Student: The target is the tail fiber assembly protein from Luteibacter anthropi.

Target sequence: MARYQLTSNPGYVHDTETGAFVPRTGTYQSDLFQAWLDQGHVPDPVPALSPEEILSFNIGRQRDLLRSAAEAIAPLQDATDLGVATQEEANALNGWKAYRVQLNRADTSVANPAWPAVPGQSAG

Starting minibinder: SNLEPKRYLLIISLYEGGKVREFFFTITVAEVRPEYLFNKILPRVEEELKGRDVPIVIQFRRL

Predicted starting complex, target first:
């Protein structure tokens, strides 16, 4: 492991020996990093997204998708409850409900959750 | 699992006019995230500097 690691902020590097996050210029620590580079060393690459960052992003997306599904389902459910749903509306209701079941089951802790395709749209 | 909160010393060093000013904060968190630093702490410090171009070093140390 190299002493320095790149960060997601291109103006900062991480000094793993001291724990400091050091700007590229303007400090004595910046000068130490430059001297280290001048010796021919290469910093470690930007680390992957943390599990917490992945989870937070995916939970937010899941919440947005669930809200959209609920908005689509509500009028279809009303028509069905009143006995006035067309066949097309009944089919759409079933499709949206299946989508919502799968959406609630998606694994939000992985980088690329298996999001179900939105009903009536091509998945790809 | 390291879900137990831990105490950290947050050190913010401002390089202004050839001098270094240091600020110290104690925080208690399960883990320190670099992205929290860049997305929350650094912008807040920069806001307090009111647009002055002051180099900032930020460090966490486990207490």
């Amino acid at each position: 492991m190299a002493r320095y690691q790149l960060t997601s902020n291109p103006g900062y590097v991480h000094d793993t020996e001291t724990g400091a996050f050091v700007p590229r210029t303007g400090t004595y620590q910046s000068d130490l990093f430059q001297a280290w580079l001048d010796q021919g060393h290469v910093p470690d690459p930007v680390p992957a997204l943390s599990p917490e960052e992945i989870l937070s992003f995916n939970i937010g997306r899941q919440r947005d998708l669930l809200r959209s599904a609920a908005e689509a389902i509500a009028p279809l459910q009303d028509a069905t409850d009143l006995g006035v749903a067309t066949q097309e509306e009944a089919n759409a209701l079933n499709g949206w409900k299946a989508y919502r079941v799968q959406l609630n089951r998606a694994d939000t802790s992985v980088a690329n959750p298996a999001w179900p395709a939105v009903p009536g749209q091509s998945a790809g | 699992s390291n879900l137990e909160p831990k105490r950290y010393l947050l050190i913010i060093s401002l390089y202004e006019g050839g001098k270094v000013r240091e600020f110290f904060f104690t925080i208690t968190v399960a883990e320190v995230r670099p992205e929290y630093l860049f997305n929350k702490i650094l912008p807040r410090v920069e806001e307090e500097l009111k647009g002055r171009d002051v180099p900032i070093v930020i460090q966490f140390r486990r207490l």

All structures and binding outcomes here are computed predictions, not assay measurements.

For the first round, evaluate the binder mutation Y15E: better binder, worse binder, or equivalent?

Tutor: A worse binder, by prediction. Y15, on the binder's first strand, rests against target T27 and Y28 and hydrogen-bonds to Q29. Glutamate makes no lasting contact, which probably explains the loss. The starting design stays.

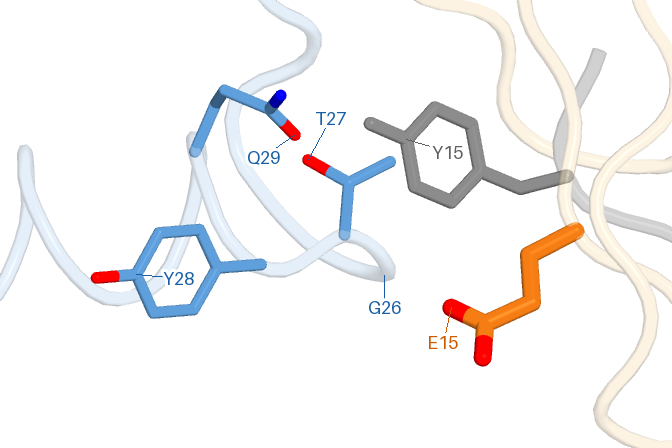
Y15E beside target T27, Y28 and Q29, with the old side chain gray, the new one orange and target residues blue. Here and below, any dashes link polar atoms that lie close in one sampled model; the description keeps to bonds found in a majority of the models.

Student: What does I56L do to binding?

Tutor: It weakens predicted binding, so I56 stays. Either residue at this third-strand position makes a backbone hydrogen bond to target Y12, so the contacts don't explain the drop. Isoleucine's branching near the backbone may suit a strand better.

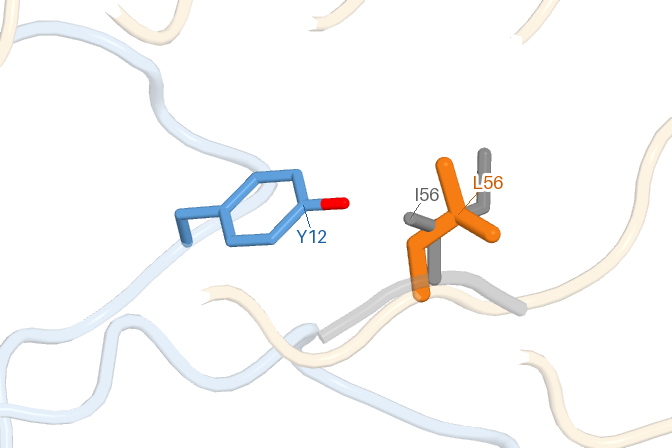
I56L near target Y12, with the old binder laid onto the new pose.

Student: Does a variant with P34F, F38L, L42Q and I58V bind less or more avidly than the best design so far?

Tutor: Less avidly, in the model. On the binder's helix, F38 lies against target T7, N9, Y12 and F21, whereas leucine only grazes N9 and Y12. Q42 gives up contact with target Y12, and the pose shifts. F34 gains contacts and V58 keeps its backbone bond to target F21, so thinner packing at 38 and 42 is a plausible cause, though no mutation is isolated.

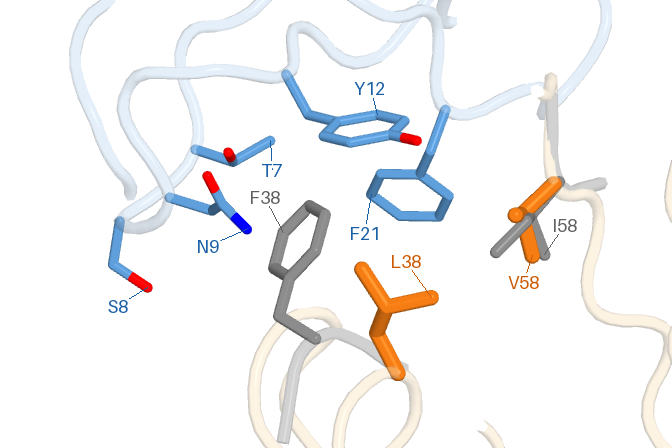
F38L and I58V with target N9, Y12 and F21.

Student: Evaluate R33F: better, worse, or equivalent?

Tutor: Better, as predicted binding goes. R33, on the binder's helix, has no stable partner, while phenylalanine settles against target E53 and S56. The ring probably adds buried surface along that target helix. This becomes the best design so far.

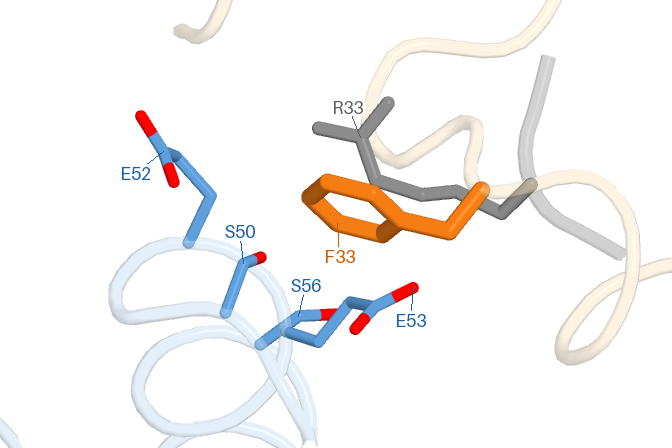
R33F beside target E53 and S56.

Student: What does F33E do to binding?

Tutor: It greatly weakens predicted binding. The ring's packing disappears, and a negative charge now sits near target E53. Repulsion likely compounds the lost contact, and F33 stays.

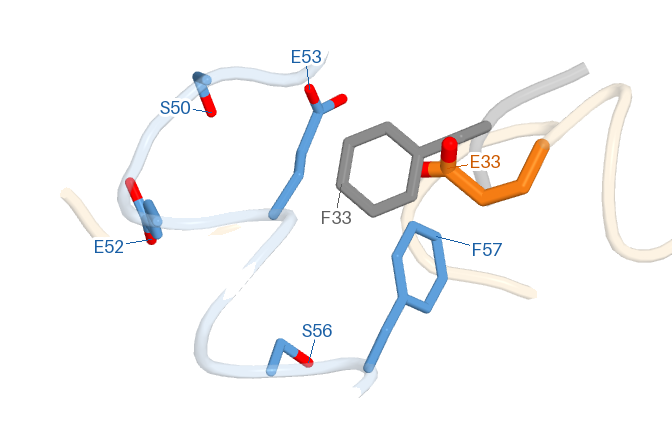
F33E with target E53, S56 and F57.

Student: With L42D, P55L, I58Y and F60Q, does the binder hold on less or more avidly?

Tutor: Far less avidly, by prediction. The variant has no reliable placement, so its contacts are unknown. Beforehand, binder L42 touches target Y12, loop residue P55 touches target G26, and binder I58 and F60 pair backbones with target F21 and G19. Polar replacements at 42 and 60 may undo hydrophobic packing, but the mutations can't be separated.

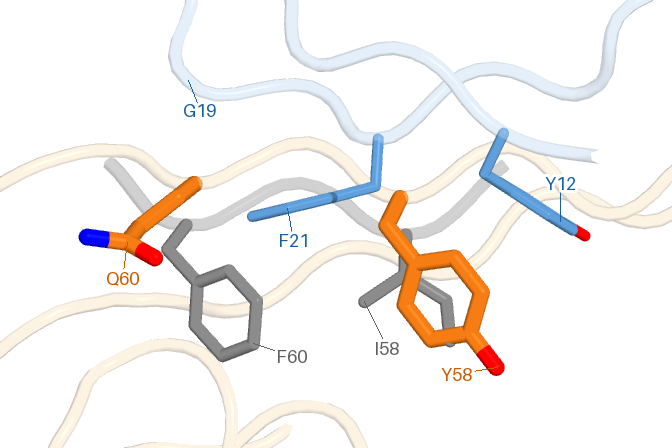
F60Q and I58Y near target Y12, G19 and F21, with the variant laid onto the earlier design's pose.

Student: Evaluate Y15M, P34A, I56P and Q59N together.

Tutor: A much worse binder, computationally. M15 loses the tyrosine's contacts, A34 only brushes target F21, and the shorter N59 loses a hydrogen bond to the backbone of target T18. P56 keeps the backbone bond to target Y12, though proline generally fits strands poorly. Any of these could contribute.

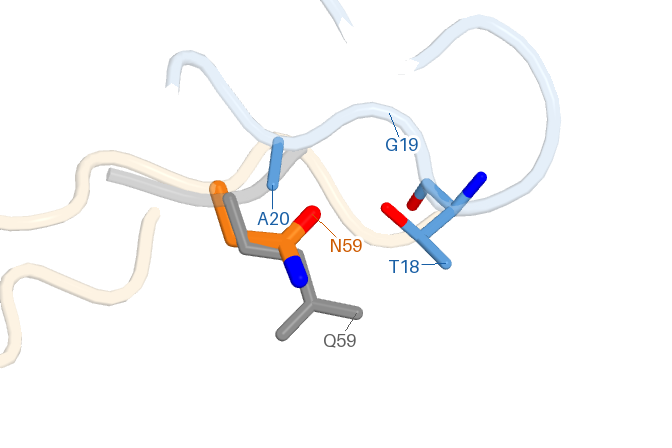
Q59N beside target T18, G19 and A20, with the old binder laid onto the new pose.

Student: What does L42W do to binding?

Tutor: It weakens binding in the model. Tryptophan reaches target N9 as well as Y12, but the binder shifts. Despite new contacts elsewhere, its Y15 leaves target T27 and Q29, and its P34 leaves target F21. The ring may be too bulky for the original arrangement.

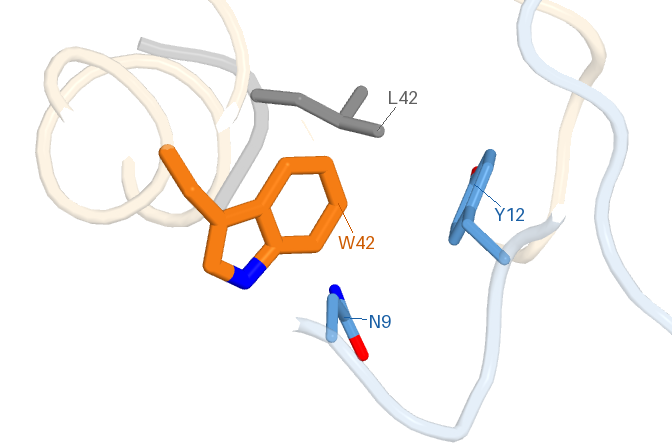
L42W near target N9 and Y12, with the old binder laid onto the new pose.

Student: Does the F38Y variant bind less or more avidly than the best design so far?

Tutor: Less avidly, the prediction says. Tyrosine still lies against target Y12 and F21 and even adds a hydrogen bond to N9. The contacts alone don't explain it; perhaps that bond fails to repay the cost of stripping water from the hydroxyl.

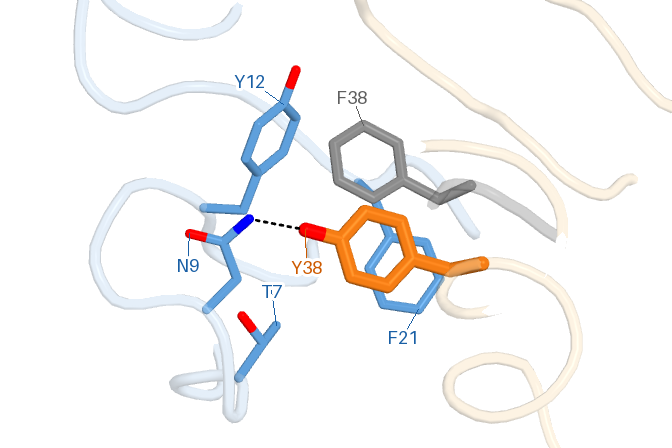
F38Y among target T7, N9, Y12 and F21.

Student: Evaluate T26V, P34K, N39Q and E47K: better, worse, or equivalent?

Tutor: A better binder, by prediction. On the binder's helix, N39 only skims target S8, while the longer glutamine hydrogen-bonds to it. K34 has little contact with target H14 and F21, and positions 26 and 47 have no steady partner before or after. Binder F33 trades target E53 for F57, and binder N2 and L3 take up E53. No single mutation can be credited, and all four carry forward.

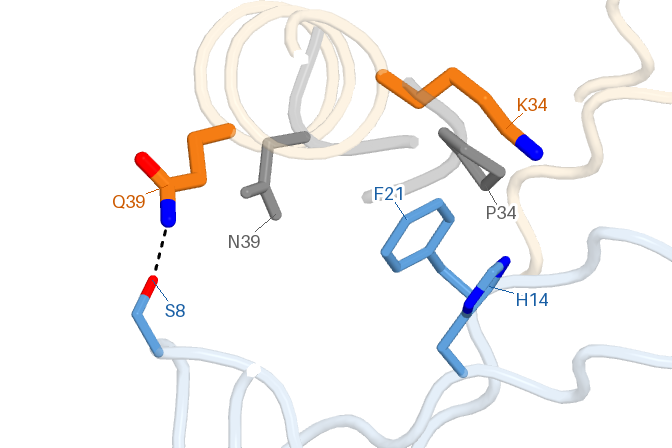
P34K and N39Q with target S8, H14 and F21.

Student: What do Y15F, Q39A, I56W and V57I do to binding?

Tutor: They sharply weaken predicted binding, leaving no dependable pose. F15 and A39 lack the groups that hydrogen-bond to target Q29 and S8, while W56 and I57 add bulk to the strand beside target Y12 and T27. Lost bonds or crowding could be responsible.

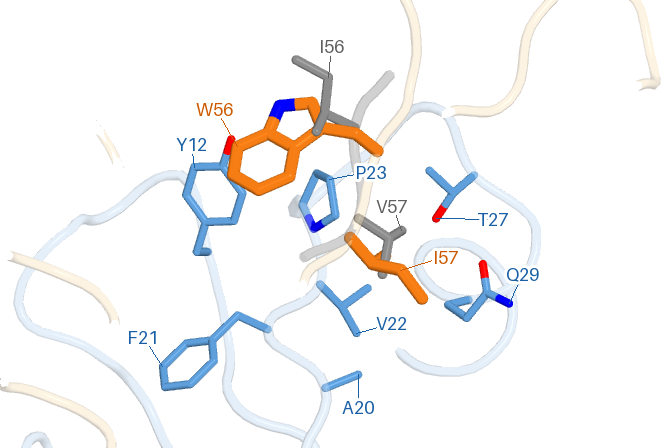
V57I and I56W near target Y12, P23 and T27.

Student: Does a variant with Y15N, K19R, P43S and E48A bind less or more avidly?

Tutor: More avidly, in the model. N15 keeps contact with target T27 but drops the bond to Q29, so tyrosine isn't essential there. Binder positions 19, 43 and 48 make no lasting contact either way, while binder Q39 gains a hydrogen bond to target N9. The benefit may be indirect, as the contacts say little about its source. All four join the best design so far.

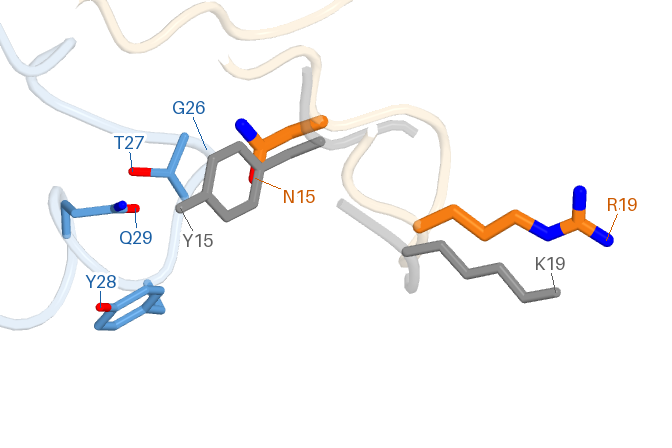
Y15N and K19R, with target T27, Y28 and Q29.

Student: Evaluate E35R, F38Y, Q39L and R61W.

Tutor: A worse binder, as computed. On the binder's helix, E35 hydrogen-bonds to target S8, including its backbone, and Q39 bonds to target S8 and N9. Those bonds vanish, although R35 forms a salt bridge with target E53 and Y38 bonds to target T7. W61 loses a faint contact with target T18. The lost network may matter, but F38Y is also unfavorable alone.

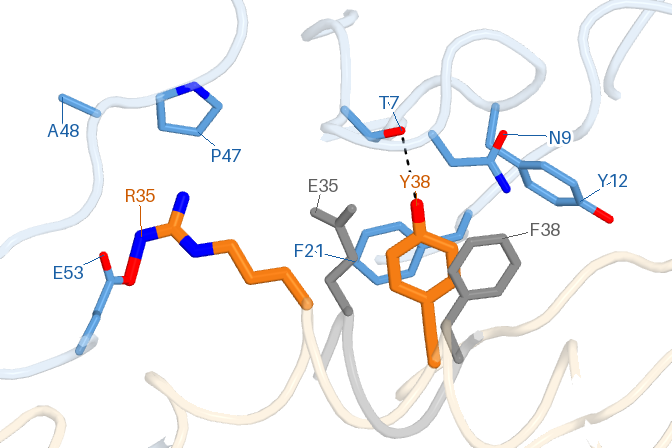
E35R and F38Y with target T7, Y12, F21 and E53.

Student: What do F33K, E35P, Y36L and I56A do to binding?

Tutor: They weaken predicted binding severely, and no trustworthy pose emerges. In the best design so far, binder F33 and Y36 both lean on target F57, with Y36 also touching target R61 and hydrogen-bonding to D64. Removing both rings and putting proline in the helix could each do harm, as could trimming the strand's I56.

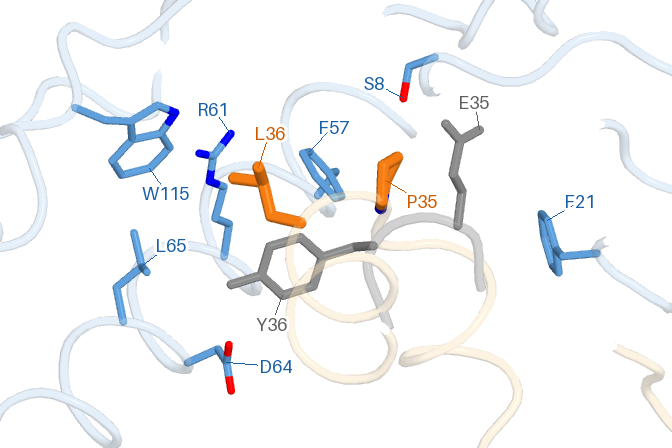
E35P and Y36L near target S8, F57 and D64, with the variant laid onto the earlier design's pose.

Student: With Y36W, F38W, K40R and Q59F, is binding less or more avid?

Tutor: Less avid, by prediction. W36 loses the hydrogen bond to target D64, and F59 loses the one to target T18's backbone. R40 preserves lysine's salt bridge with target D64, and W38 still meets target Y12 and F21. Larger rings seem a poor trade for those bonds, though the effects are mixed together.

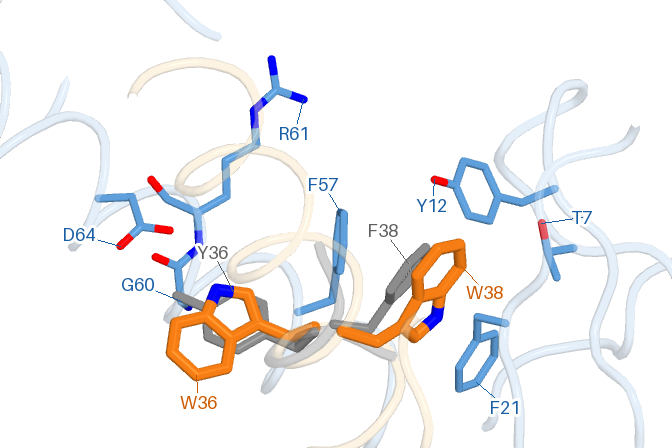
Y36W and F38W near target Y12, F21, F57 and D64, with the old binder laid onto the new pose.

Student: Evaluate F60H: better, worse, or equivalent?

Tutor: Much worse, in the model. Binder F60 pairs backbones with target G19 and rests on F21. Histidine still touches F21 and bonds to G19's backbone, but the backbone-to-backbone pairing goes. The pose shifts, and binder N15, V32 and F33 lose contacts. A nonpolar ring here probably helps hold the strand in place.

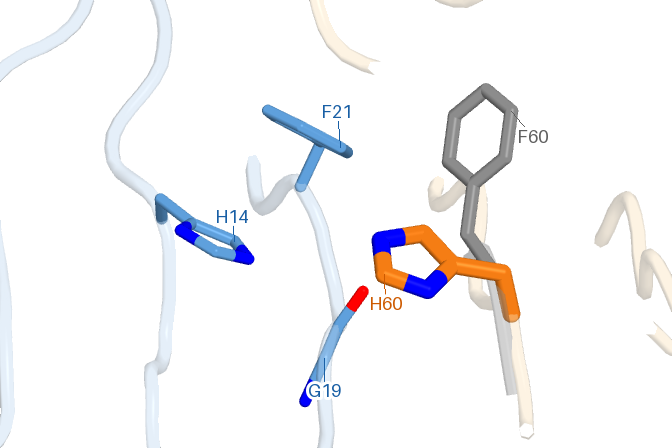
F60H beside target H14, G19 and F21.

Student: What does E31K do to binding?

Tutor: It weakens predicted binding. Neither residue at this helix position steadily touches the target, so direct contacts offer no explanation. Elsewhere, binder N2 and L3 lose their hold around target E52 and E53, while binder F33 and K34 gain contacts. The charge reversal may act indirectly.

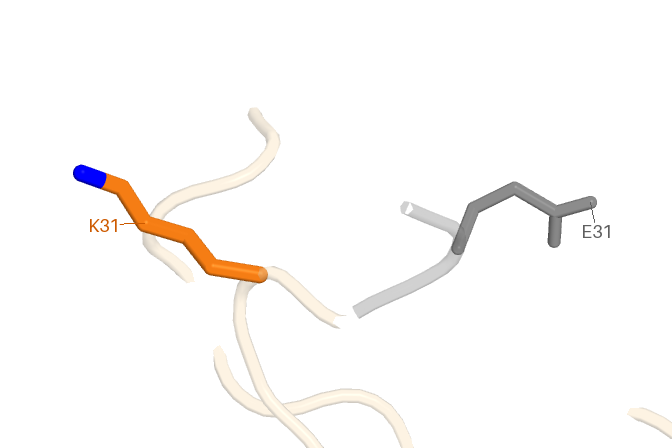
E31K, with the old binder laid onto the new pose and no target residue close enough to draw.

Student: Does a variant with E35Q, K40M, I58W and Q59Y bind less or more avidly?

Tutor: Far less avidly, as modelled. Q35 loses the bonds to target S8, M40 loses the salt bridge with target D64, and Y59 swaps its bond to target T18 for one to Q29. W58 adds packing against target Y12 and F21, apparently too little to offset the combined losses.

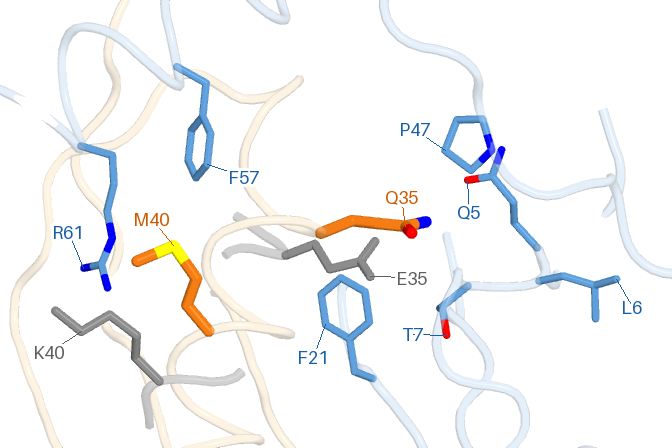
E35Q and K40M with target F21, P47, F57 and R61.

Student: Evaluate F33L, E35D, V57R and F60D.

Tutor: A far worse binder by prediction, with no credible pose. The mutations remove the rings that meet target F57 and F21, shorten the side chain reaching target S8, and put a charge where valine touches target T27. Losing F60 is a reasonable suspect given F60H, but this round doesn't isolate it.

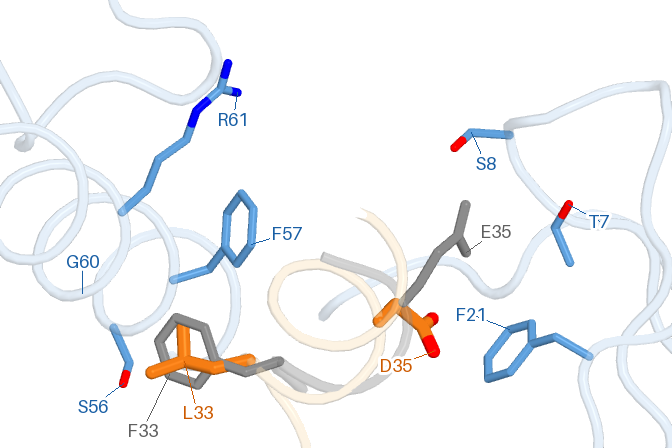
E35D and F33L near target S8, F21 and F57, with the variant laid onto the earlier design's pose.

Student: Which design is best overall?

Tutor: The one carrying Y15N, K19R, T26V, R33F, P34K, N39Q, P43S, E47K and E48A. It is predicted to bind far better than the start, with a confidently modelled interface.

Final sequence: SNLEPKRYLLIISLNEGGRVREFFFVITVAEVFKEYLFQKILSRVEKALKGRDVPIVIQFRRL

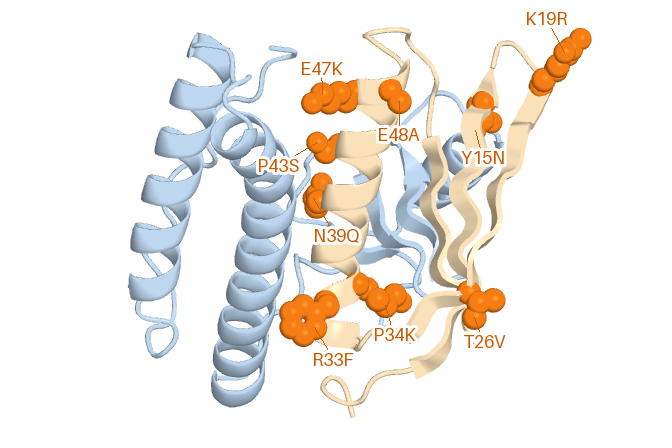
The final complex, with the target pale blue, the binder pale orange and side chains that differ from the start as orange spheres.

Student: What does this target want from a binder?

Tutor: The predictions favor a binder strand whose backbone bonds to target Y12, F21 and G19 through I56, I58 and F60, with Q59 reaching target T18. They also favor nonpolar side chains of the existing size around the target's aromatic residues: binder F38 and L42 against Y12, and binder F38 and F60 against F21.

On the binder's helix, they favor phenylalanine at 33, the only gain traced to a single mutation, which ends up against target F57 and G60. Grouped mutations suggest keeping polar E35 and Q39 for the target's S8 and N9 loop, and Y36 and positively charged K40 for target D64. Binder position 15 seems best with a residue that keeps touching target T27, as tyrosine and asparagine do.

They disfavor a negative charge at 15 or 33, lysine at 31, leucine at 56, tyrosine at 38, tryptophan at 42 and a polar replacement for F60. An added contact or hydrogen bond does not by itself mean stronger predicted binding.